# Swapping nanobody residues against a Rubrivirga BON domain-containing protein

The target is a BON domain-containing protein from unclassified Rubrivirga: MSVSAQVLGYGLPHAIRALVERHQVARAKTTSDLSLARRLRDSVRASDLAVKGLTVYVHDGAVSLYGTVPGTTDRERVLSIVTTIPGVRRIVDHLRLADA

The starting nanobody, numbered sequentially like the target: QVQLVESVGGLVQPGDSLRLSCAASGPDGDISLMAWFRQVPGKEREFVSHIFLSGSIKYADSVEGRFTISRDSAKRTVYLQMNTLAPEDTAAYYCAAWGLDVDDGGPLLSLDSWGQGTLVTVSS

In silico complex, binder last:
């Protein structure tokens, strides 16, 4: 059961609360967000990172990351890749440590 | 809000070196990541290098081996040493700072501010 296939992630429920809580950015360009989410996922995969169950939600440049990493070094590596991608303005980090 | 003050750039010859600096001032916010991007007119801004508070570093493939990023943890200043400059390195260089914040959803890393940009020109 792969959790990394949910690029759209059922809309924006968890990311919106932290990033754009007062602004209903209801008409964000879905194609642009899908393209960004795809690039993010591809970049993380290409980096051979130890992240399981990666789910990425994207809305208007705000990125929410879910998944499990073995440790804080792996968490930082995921964030490092995400911050290099043009168009990313905010990252809500919901990654969990495997031993938590 | 955090304000970023970038050093003056310059006009240099191919093969020269140049060092840029970017100092963060303003509220004692937690700056988790400082970065350099660059932009050639008519093109999208592209990643050059960044450095985390932890000391972790990343470079774009096009500059690795020639550029070195570092920071002074006592002064909230990031540096970019650019060696073996070539005409393709001509661009406006922007400093960026990512802040760490925490709310009820957990850790939040957000792009806090950009510098105004500093022009580096490498002539032939």
């Amino acid at each position: 059961m792969s959790v990394s296939a949910q690029v759209l992630g059922y809309g924006l429920p968890h990311a919106i609360r932290a990033l754009v809580e007062r602004h209903q950015v209801a008409r964000a360009k879905t194609t642009s967000d899908l393209s960004l989410a795809r690039r993010l996922r591809d970049s993380v995969r290409a980096s051979d990172l130890a992240v399981k169950g990666l789910t990425v939600y994207v809305h208007d440049g705000a990125v929410s990351l879910y998944g499990t990493v073995p440790g804080t070094t792996d968490r930082e590596r995921v964030l490092s890749i995400v911050t290099t991608i043009p168009g990313v303005r905010r990252i809500v980090d919901h990654l969990r440590l495997a031993d938590a | 809000q955090v304000q970023l003050v970038e050093s003056v750039g310059g006009l240099v010859q191919p093969g020269d070196s140049l060092r840029l600096s970017c100092a963060a001032s303003g509220p004692d916010g937690d700056i988790s990541l400082m970065a350099w991007f660059r932009q050639v007119p008519g093109k999208e801004r592209e990643f050059v290098s960044h450095i985390f508070l932890s000391g972790s570093i990343k470079y774009a493939d096009s500059v690795e081996g020639r550029f070195t990023i570092s920071r002074d943890s006592a002064k909230r200043t990031v540096y970019l040493q650019m060696n073996t400059l070539a005409p393709e390195d001509t661009a406006a260089y922007y400093c960026a700072a990512w802040g760490l914040d925490v709310d009820d959803g957990g850790p939040l890393l957000s792009l806090d501010s950009w510098g105004q940009g500093t022009l580096v020109t490498v002539s032939s």

All structures and outcomes here are computed predictions, with no experiment behind them.

## 1. Phe52Tyr

The binder's Phe52, in CDR2, rests against target Glu76, Leu79 and Ser80. Should Phe52Tyr bind worse than the parent, the best design so far?

Prediction: Yes, worse. No reliable pose emerges, so perhaps this helical patch cannot accommodate the added hydroxyl.

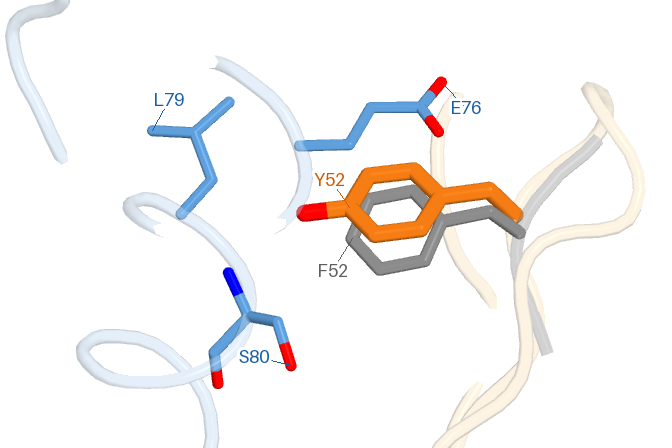
Phe52Tyr beside target Glu76, Leu79 and Ser80, with the old side chain gray, the new one orange and target residues blue. These views use one predicted model apiece and draw its polar contacts as dashes; the text counts only contacts that most of the models share.

## 2. His50Ser/Lys58His

Binder His50 hydrogen-bonds to target Ser80 and Thr83, while Lys58 meets target Thr84. How does this variant compare in affinity?

Prediction: It falls short of the parent. The pose is uncertain. Serine may be too short to replace histidine's bonds, though either swap could be responsible.

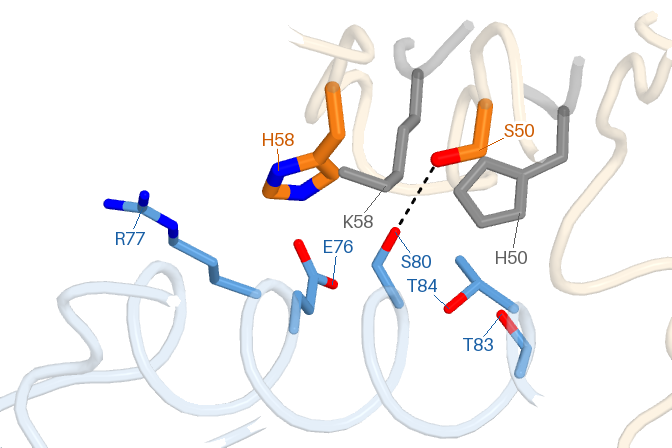
His50Ser/Lys58His near target Ser80, Thr83 and Thr84.

## 3. Ser110Thr/Leu111Ile

In CDR3, Ser110 touches target Arg90, and Leu111 lies against target Arg89, bonding backbone to backbone. True or false: these swaps weaken binding.

Prediction: True, it weakens. No dependable pose results. Both new side chains branch next to the backbone, which might crowd the pairing.

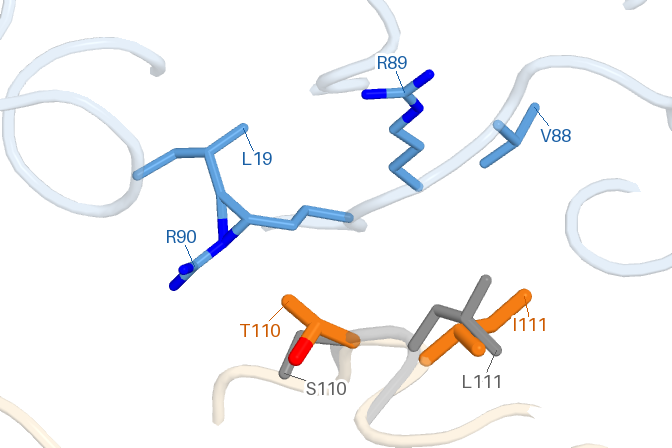
Ser110Thr/Leu111Ile overlaid on the parent's pose, near target Arg89 and Arg90.

## 4. Leu109Met/Leu111Ser

These binder leucines touch target Ile91 and Arg89 respectively, also forming backbone hydrogen bonds with them. Does replacing both raise, lower or preserve binding?

Prediction: It lowers binding. The placement is unresolved, but leucine's shape may help seat those backbone bonds.

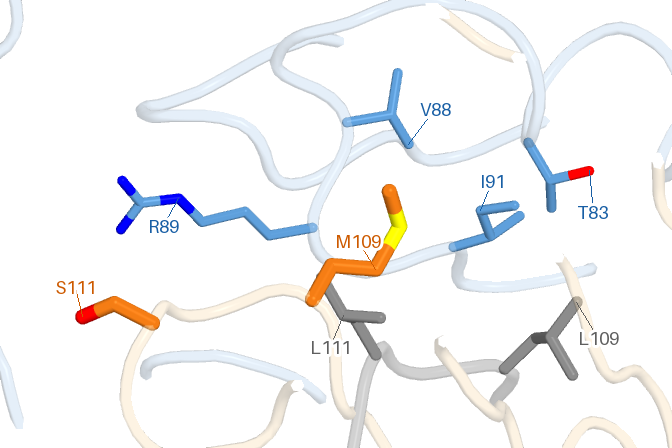
Leu109Met/Leu111Ser overlaid on the parent's pose, near target Arg89 and Ile91.

## 5. His50Tyr/Asp103Met/Leu108Met

Binder His50 bonds to target Ser80 and Thr83, Leu108 contacts target Arg90 and Val92, and Asp103 has no lasting partner. Should this variant bind worse?

Prediction: Yes, worse than the parent. Losing histidine's bonds is a plausible cause, but without a trustworthy pose the swaps cannot be separated.

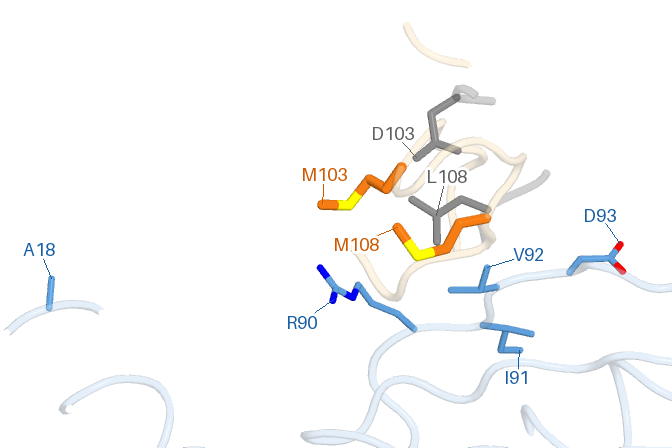
Asp103Met and Leu108Met, with target Arg90, Ile91 and Val92.

## 6. Leu109Asn/Leu111Glu

Polar residues replace the binder leucines facing target Ile91 and Arg89. How does affinity compare?

Prediction: It trails the parent. The complex is poorly defined. Glutamate could in principle pair with arginine, but the nonpolar contact probably matters more.

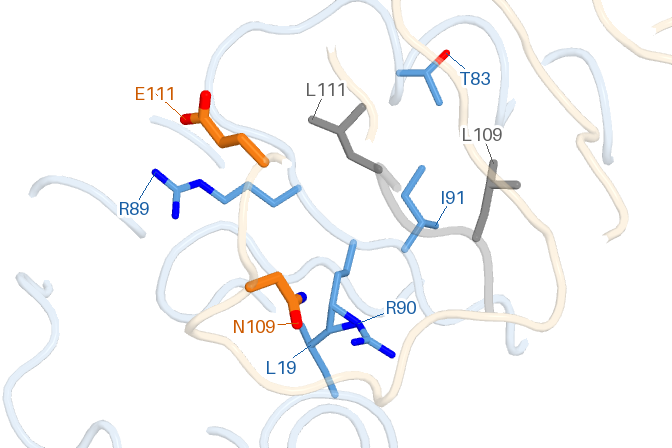
Leu109Asn/Leu111Glu overlaid on the parent's pose, near target Arg89, Arg90 and Ile91.

## 7. Pro107Thr

Pro107, in CDR3, only grazes target Ile91. True or false: threonine here weakens binding.

Prediction: False, binding strengthens, and this becomes the parent. Thr107 forms a backbone hydrogen bond with target Asp93. Proline lacks a backbone NH, so replacing it likely lets the pairing with the target strand extend. In the framework, Phe37 gains contact with target Thr84 and Pro86, and Glu44 forms a salt bridge with target Arg39.

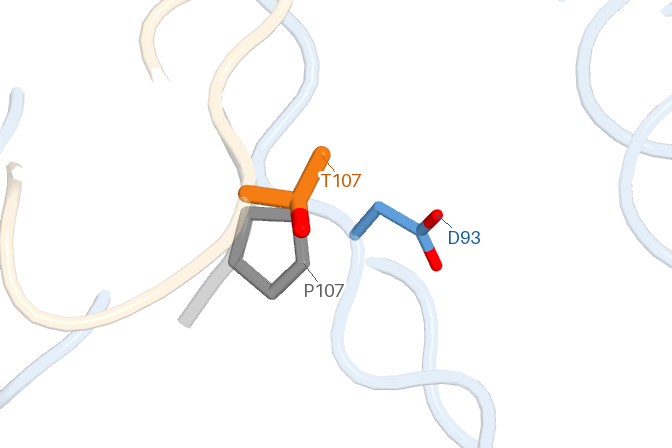
Pro107Thr beside target Asp93.

## 8. Phe52Trp/Leu109Asp

Binder Phe52 covers target Glu76, Leu79 and Ser80, while Leu109 pairs with target Ile91. Do these swaps raise, lower or preserve binding?

Prediction: They lower it sharply. No credible pose remains. Tryptophan may be too large, and aspartate would put a charge against nonpolar isoleucine.

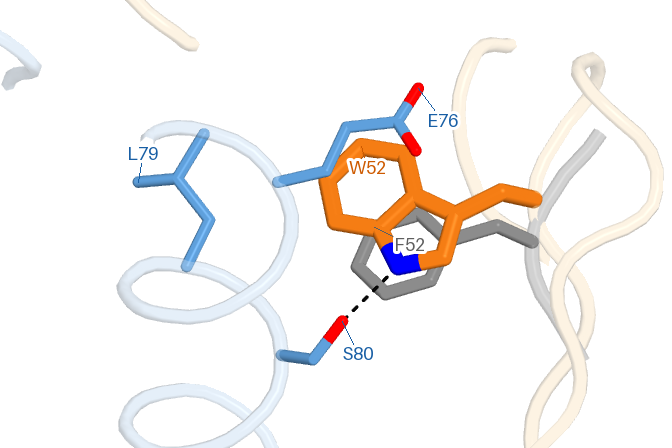
Phe52Trp beside target Glu76, Leu79 and Ser80.

## 9. Leu109Val

Binder Leu109 meets target Ile91 through both side chain and backbone. Should valine bind worse?

Prediction: Yes, far worse. The binder finds no settled placement. Since valine is also nonpolar, this position seems to need leucine's reach and shape.

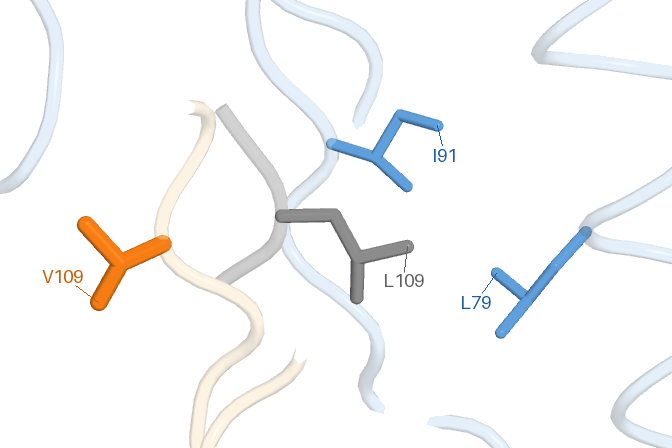
Leu109Val overlaid on the parent's pose, near target Leu79 and Ile91.

## 10. Ser54Tyr/Leu108Met

Binder Ser54 hydrogen-bonds to target Glu76, and Leu108 now just brushes target Arg90, Ile91 and Val92. How does this variant compare?

Prediction: It falls far short of the parent. The pose is unreliable. Tyrosine may be too bulky to keep serine's bond, although Met108 could contribute too.

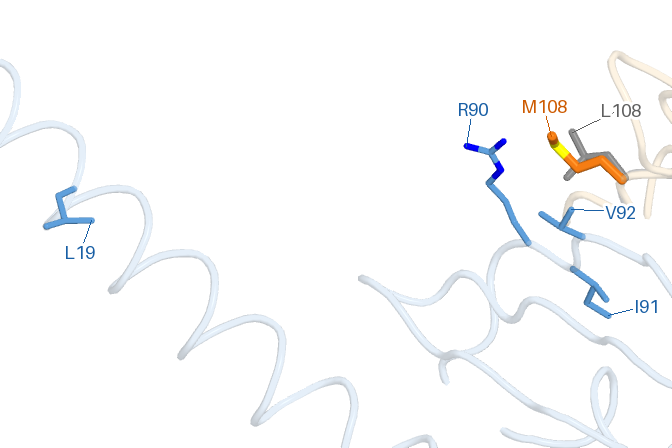
Leu108Met near target Arg90, Ile91 and Val92.

## 11. Ser32Ala/Leu108Val

Ser32, in CDR1, has no stable target contact, and Leu108 skims target Arg90, Ile91 and Val92. True or false: this pair weakens binding.

Prediction: False, it binds more strongly, and both swaps are kept. Val108 settles against target Arg90 and Val92, perhaps because compact valine suits a strand. Ala32 makes no steady contact, but could help indirectly.

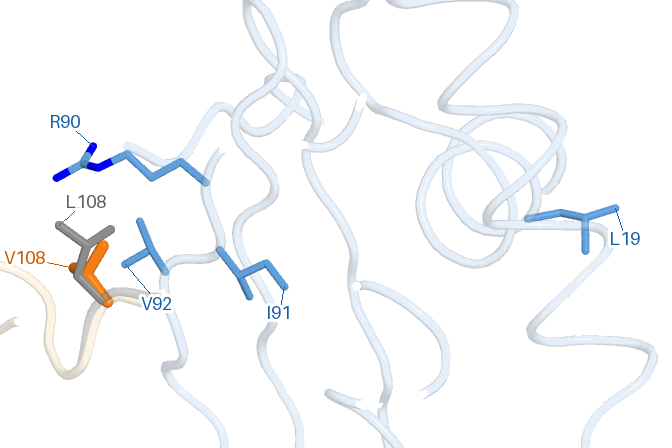
Leu108Val near target Arg90, Ile91 and Val92.

## 12. Trp98Val/Thr107Gln

Trp98, in CDR3, spans target Thr83, Val88, Arg89 and Ile91, while Thr107 bonds to the backbone of target Asp93. Does binding rise, fall or hold?

Prediction: It falls steeply. Gln107 keeps the backbone bond, but Val98 loses hold of the target. Binder Leu33 and Phe37 also part from target Thr83 and Thr84, respectively. The missing tryptophan ring is the likelier cause.

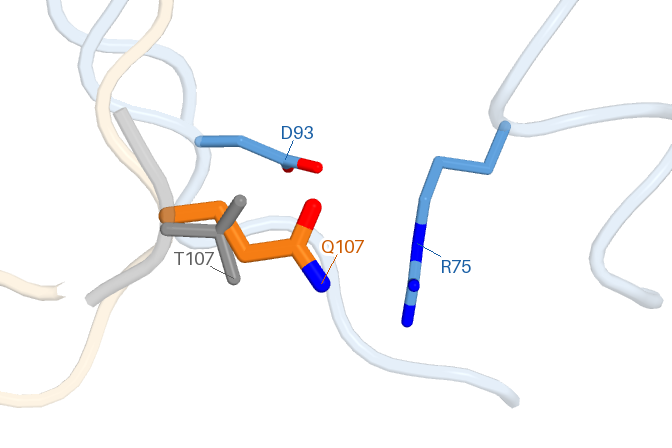
Thr107Gln near target Arg75 and Asp93.

## 13. Ser56Leu/Gly99Thr

Binder Ser56 hydrogen-bonds to target Glu76, and Gly99 has no regular partner. Should this variant bind worse?

Prediction: No, it should bind better, and it becomes the parent. Leu56 lies along target Glu76 and Arg77, and binder Lys58 gains target Ile81. Covering the carbon stems of charged residues may outweigh the lost bond. Thr99 stays off the target, and its share is unknown.

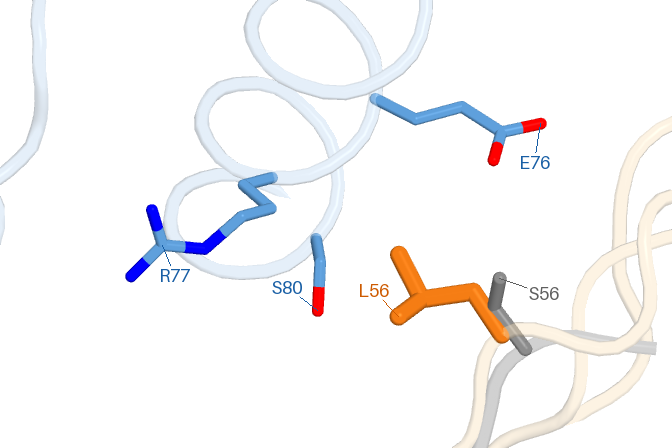
Ser56Leu near target Glu76, Arg77 and Ser80.

## 14. Asp101Ser/Asp104Gly/Gly106Ile

None of these CDR3 residues consistently touches the target. How does the variant compare in affinity?

Prediction: It outperforms the parent, and all three swaps carry forward. Ile106 reaches target His94, Thr107 nestles against target Asp93, and Leu109 adds target Leu79. The extra contact may explain the gain. Ser101 and Gly104 remain unengaged, though removing the aspartates could also matter.

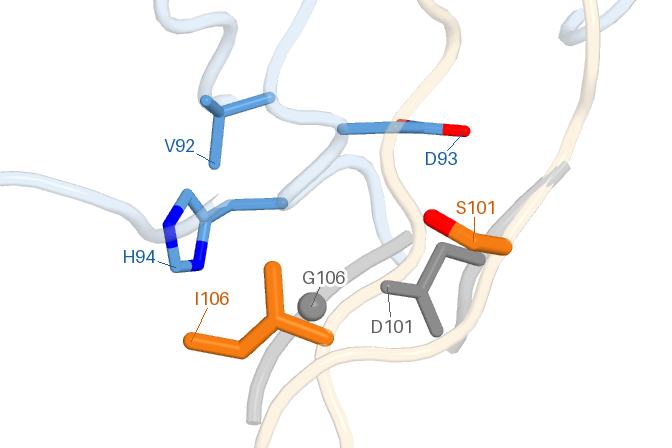
Gly106Ile and Asp101Ser, with target Val92, Asp93 and His94.

## 15. Phe52Asn/Lys58His

Binder Phe52 sits on target Glu76, Leu79 and Ser80, and Lys58 on target Ile81 and Thr84. True or false: these swaps weaken binding.

Prediction: True, it becomes weaker. Asn52 keeps only a faint touch on target Glu76, and His58 retains just target Ile81. Binder Val108 picks up target Val92, apparently too little to offset the reduced coverage of the helix.

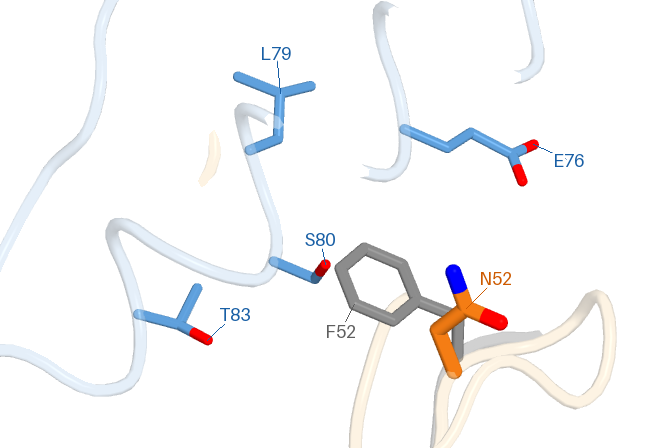
Phe52Asn near target Glu76, Leu79 and Ser80.

## 16. Ile106Leu/Leu111Tyr

Binder Ile106 touches target His94, and Leu111 pairs with target Arg89. Do these swaps raise, lower or preserve binding?

Prediction: They lower it greatly. Yet both positions keep their partners, and Leu106 and Val108 gain target Val92. Binder Leu109 does lose target Leu79, but the contacts do not explain so large a drop.

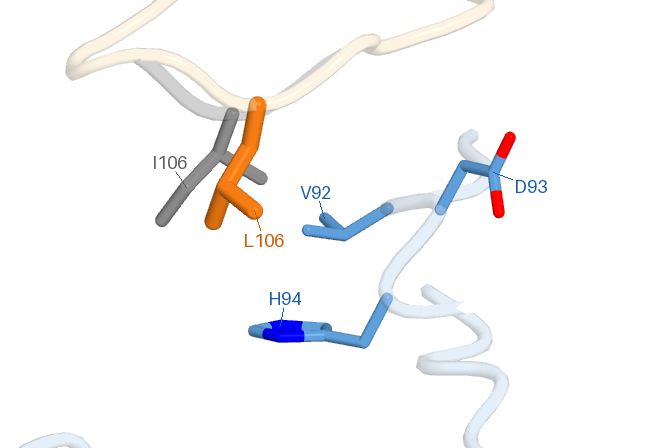
Ile106Leu near target Val92, Asp93 and His94.

## 17. Gly29Asp

Gly29, in CDR1, makes no sustained target contact. Should aspartate bind worse?

Prediction: No, about the same, so the parent stays. Asp29 is likewise unengaged, which probably explains the small effect.

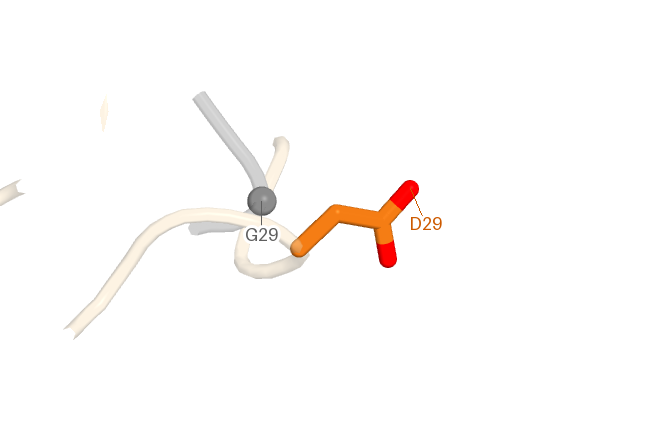
Gly29Asp, with no target residue near enough to draw.

## What the predictions favor

The best design is variant 14, carrying Ser32Ala/Ser56Leu/Gly99Thr/Asp101Ser/Asp104Gly/Gly106Ile/Thr107 in place of the original residues, plus Leu108Val. It has a confidently modelled interface and is predicted to bind far better than the start.

Its sequence: QVQLVESVGGLVQPGDSLRLSCAASGPDGDIALMAWFRQVPGKEREFVSHIFLSGLIKYADSVEGRFTISRDSAKRTVYLQMNTLAPEDTAAYYCAAWTLSVDGGITVLSLDSWGQGTLVTVSS

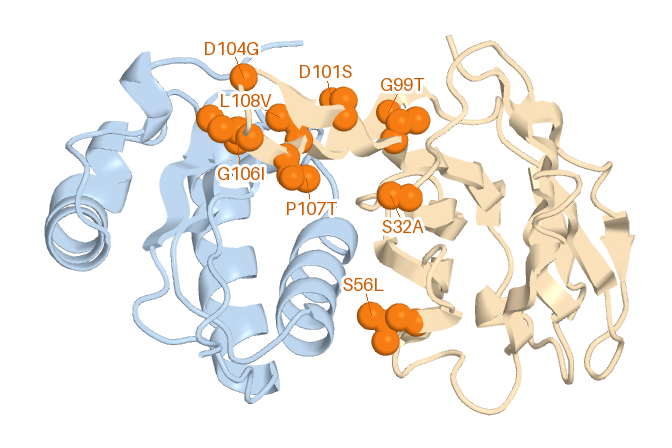
The final complex, with the target pale blue, the binder pale orange and changed side chains as orange spheres.

Along the target's strand, the predictions favor backbone pairing from binder positions 107, 109 and 111 to target Asp93, Ile91 and Arg89. That points to threonine over proline at 107 and leucine at 109 and 111, although 111 never changes alone. Compact Val108 and nonpolar Ile106 accompany further predicted gains, and Trp98 supplies a broad ring between strand and helix.

On the target's helix, they favor Phe52 over Leu79 and its neighbors, His50 bonding to Ser80 and Thr83, and small Ser54 bonding to Glu76. Nonpolar Leu56 and long Lys58 flank these. Binder Leu33, Phe37 and Phe47 cover target Thr83 and Thr84, while binder Glu44 pairs with target Arg39.

The clearest swaps to avoid are Phe52Tyr and Leu109Val, each predicted to weaken binding by itself despite looking conservative. Combined swaps also caution against shrinking Trp98, enlarging Ser54, replacing His50 or putting polar side chains at 109 and 111.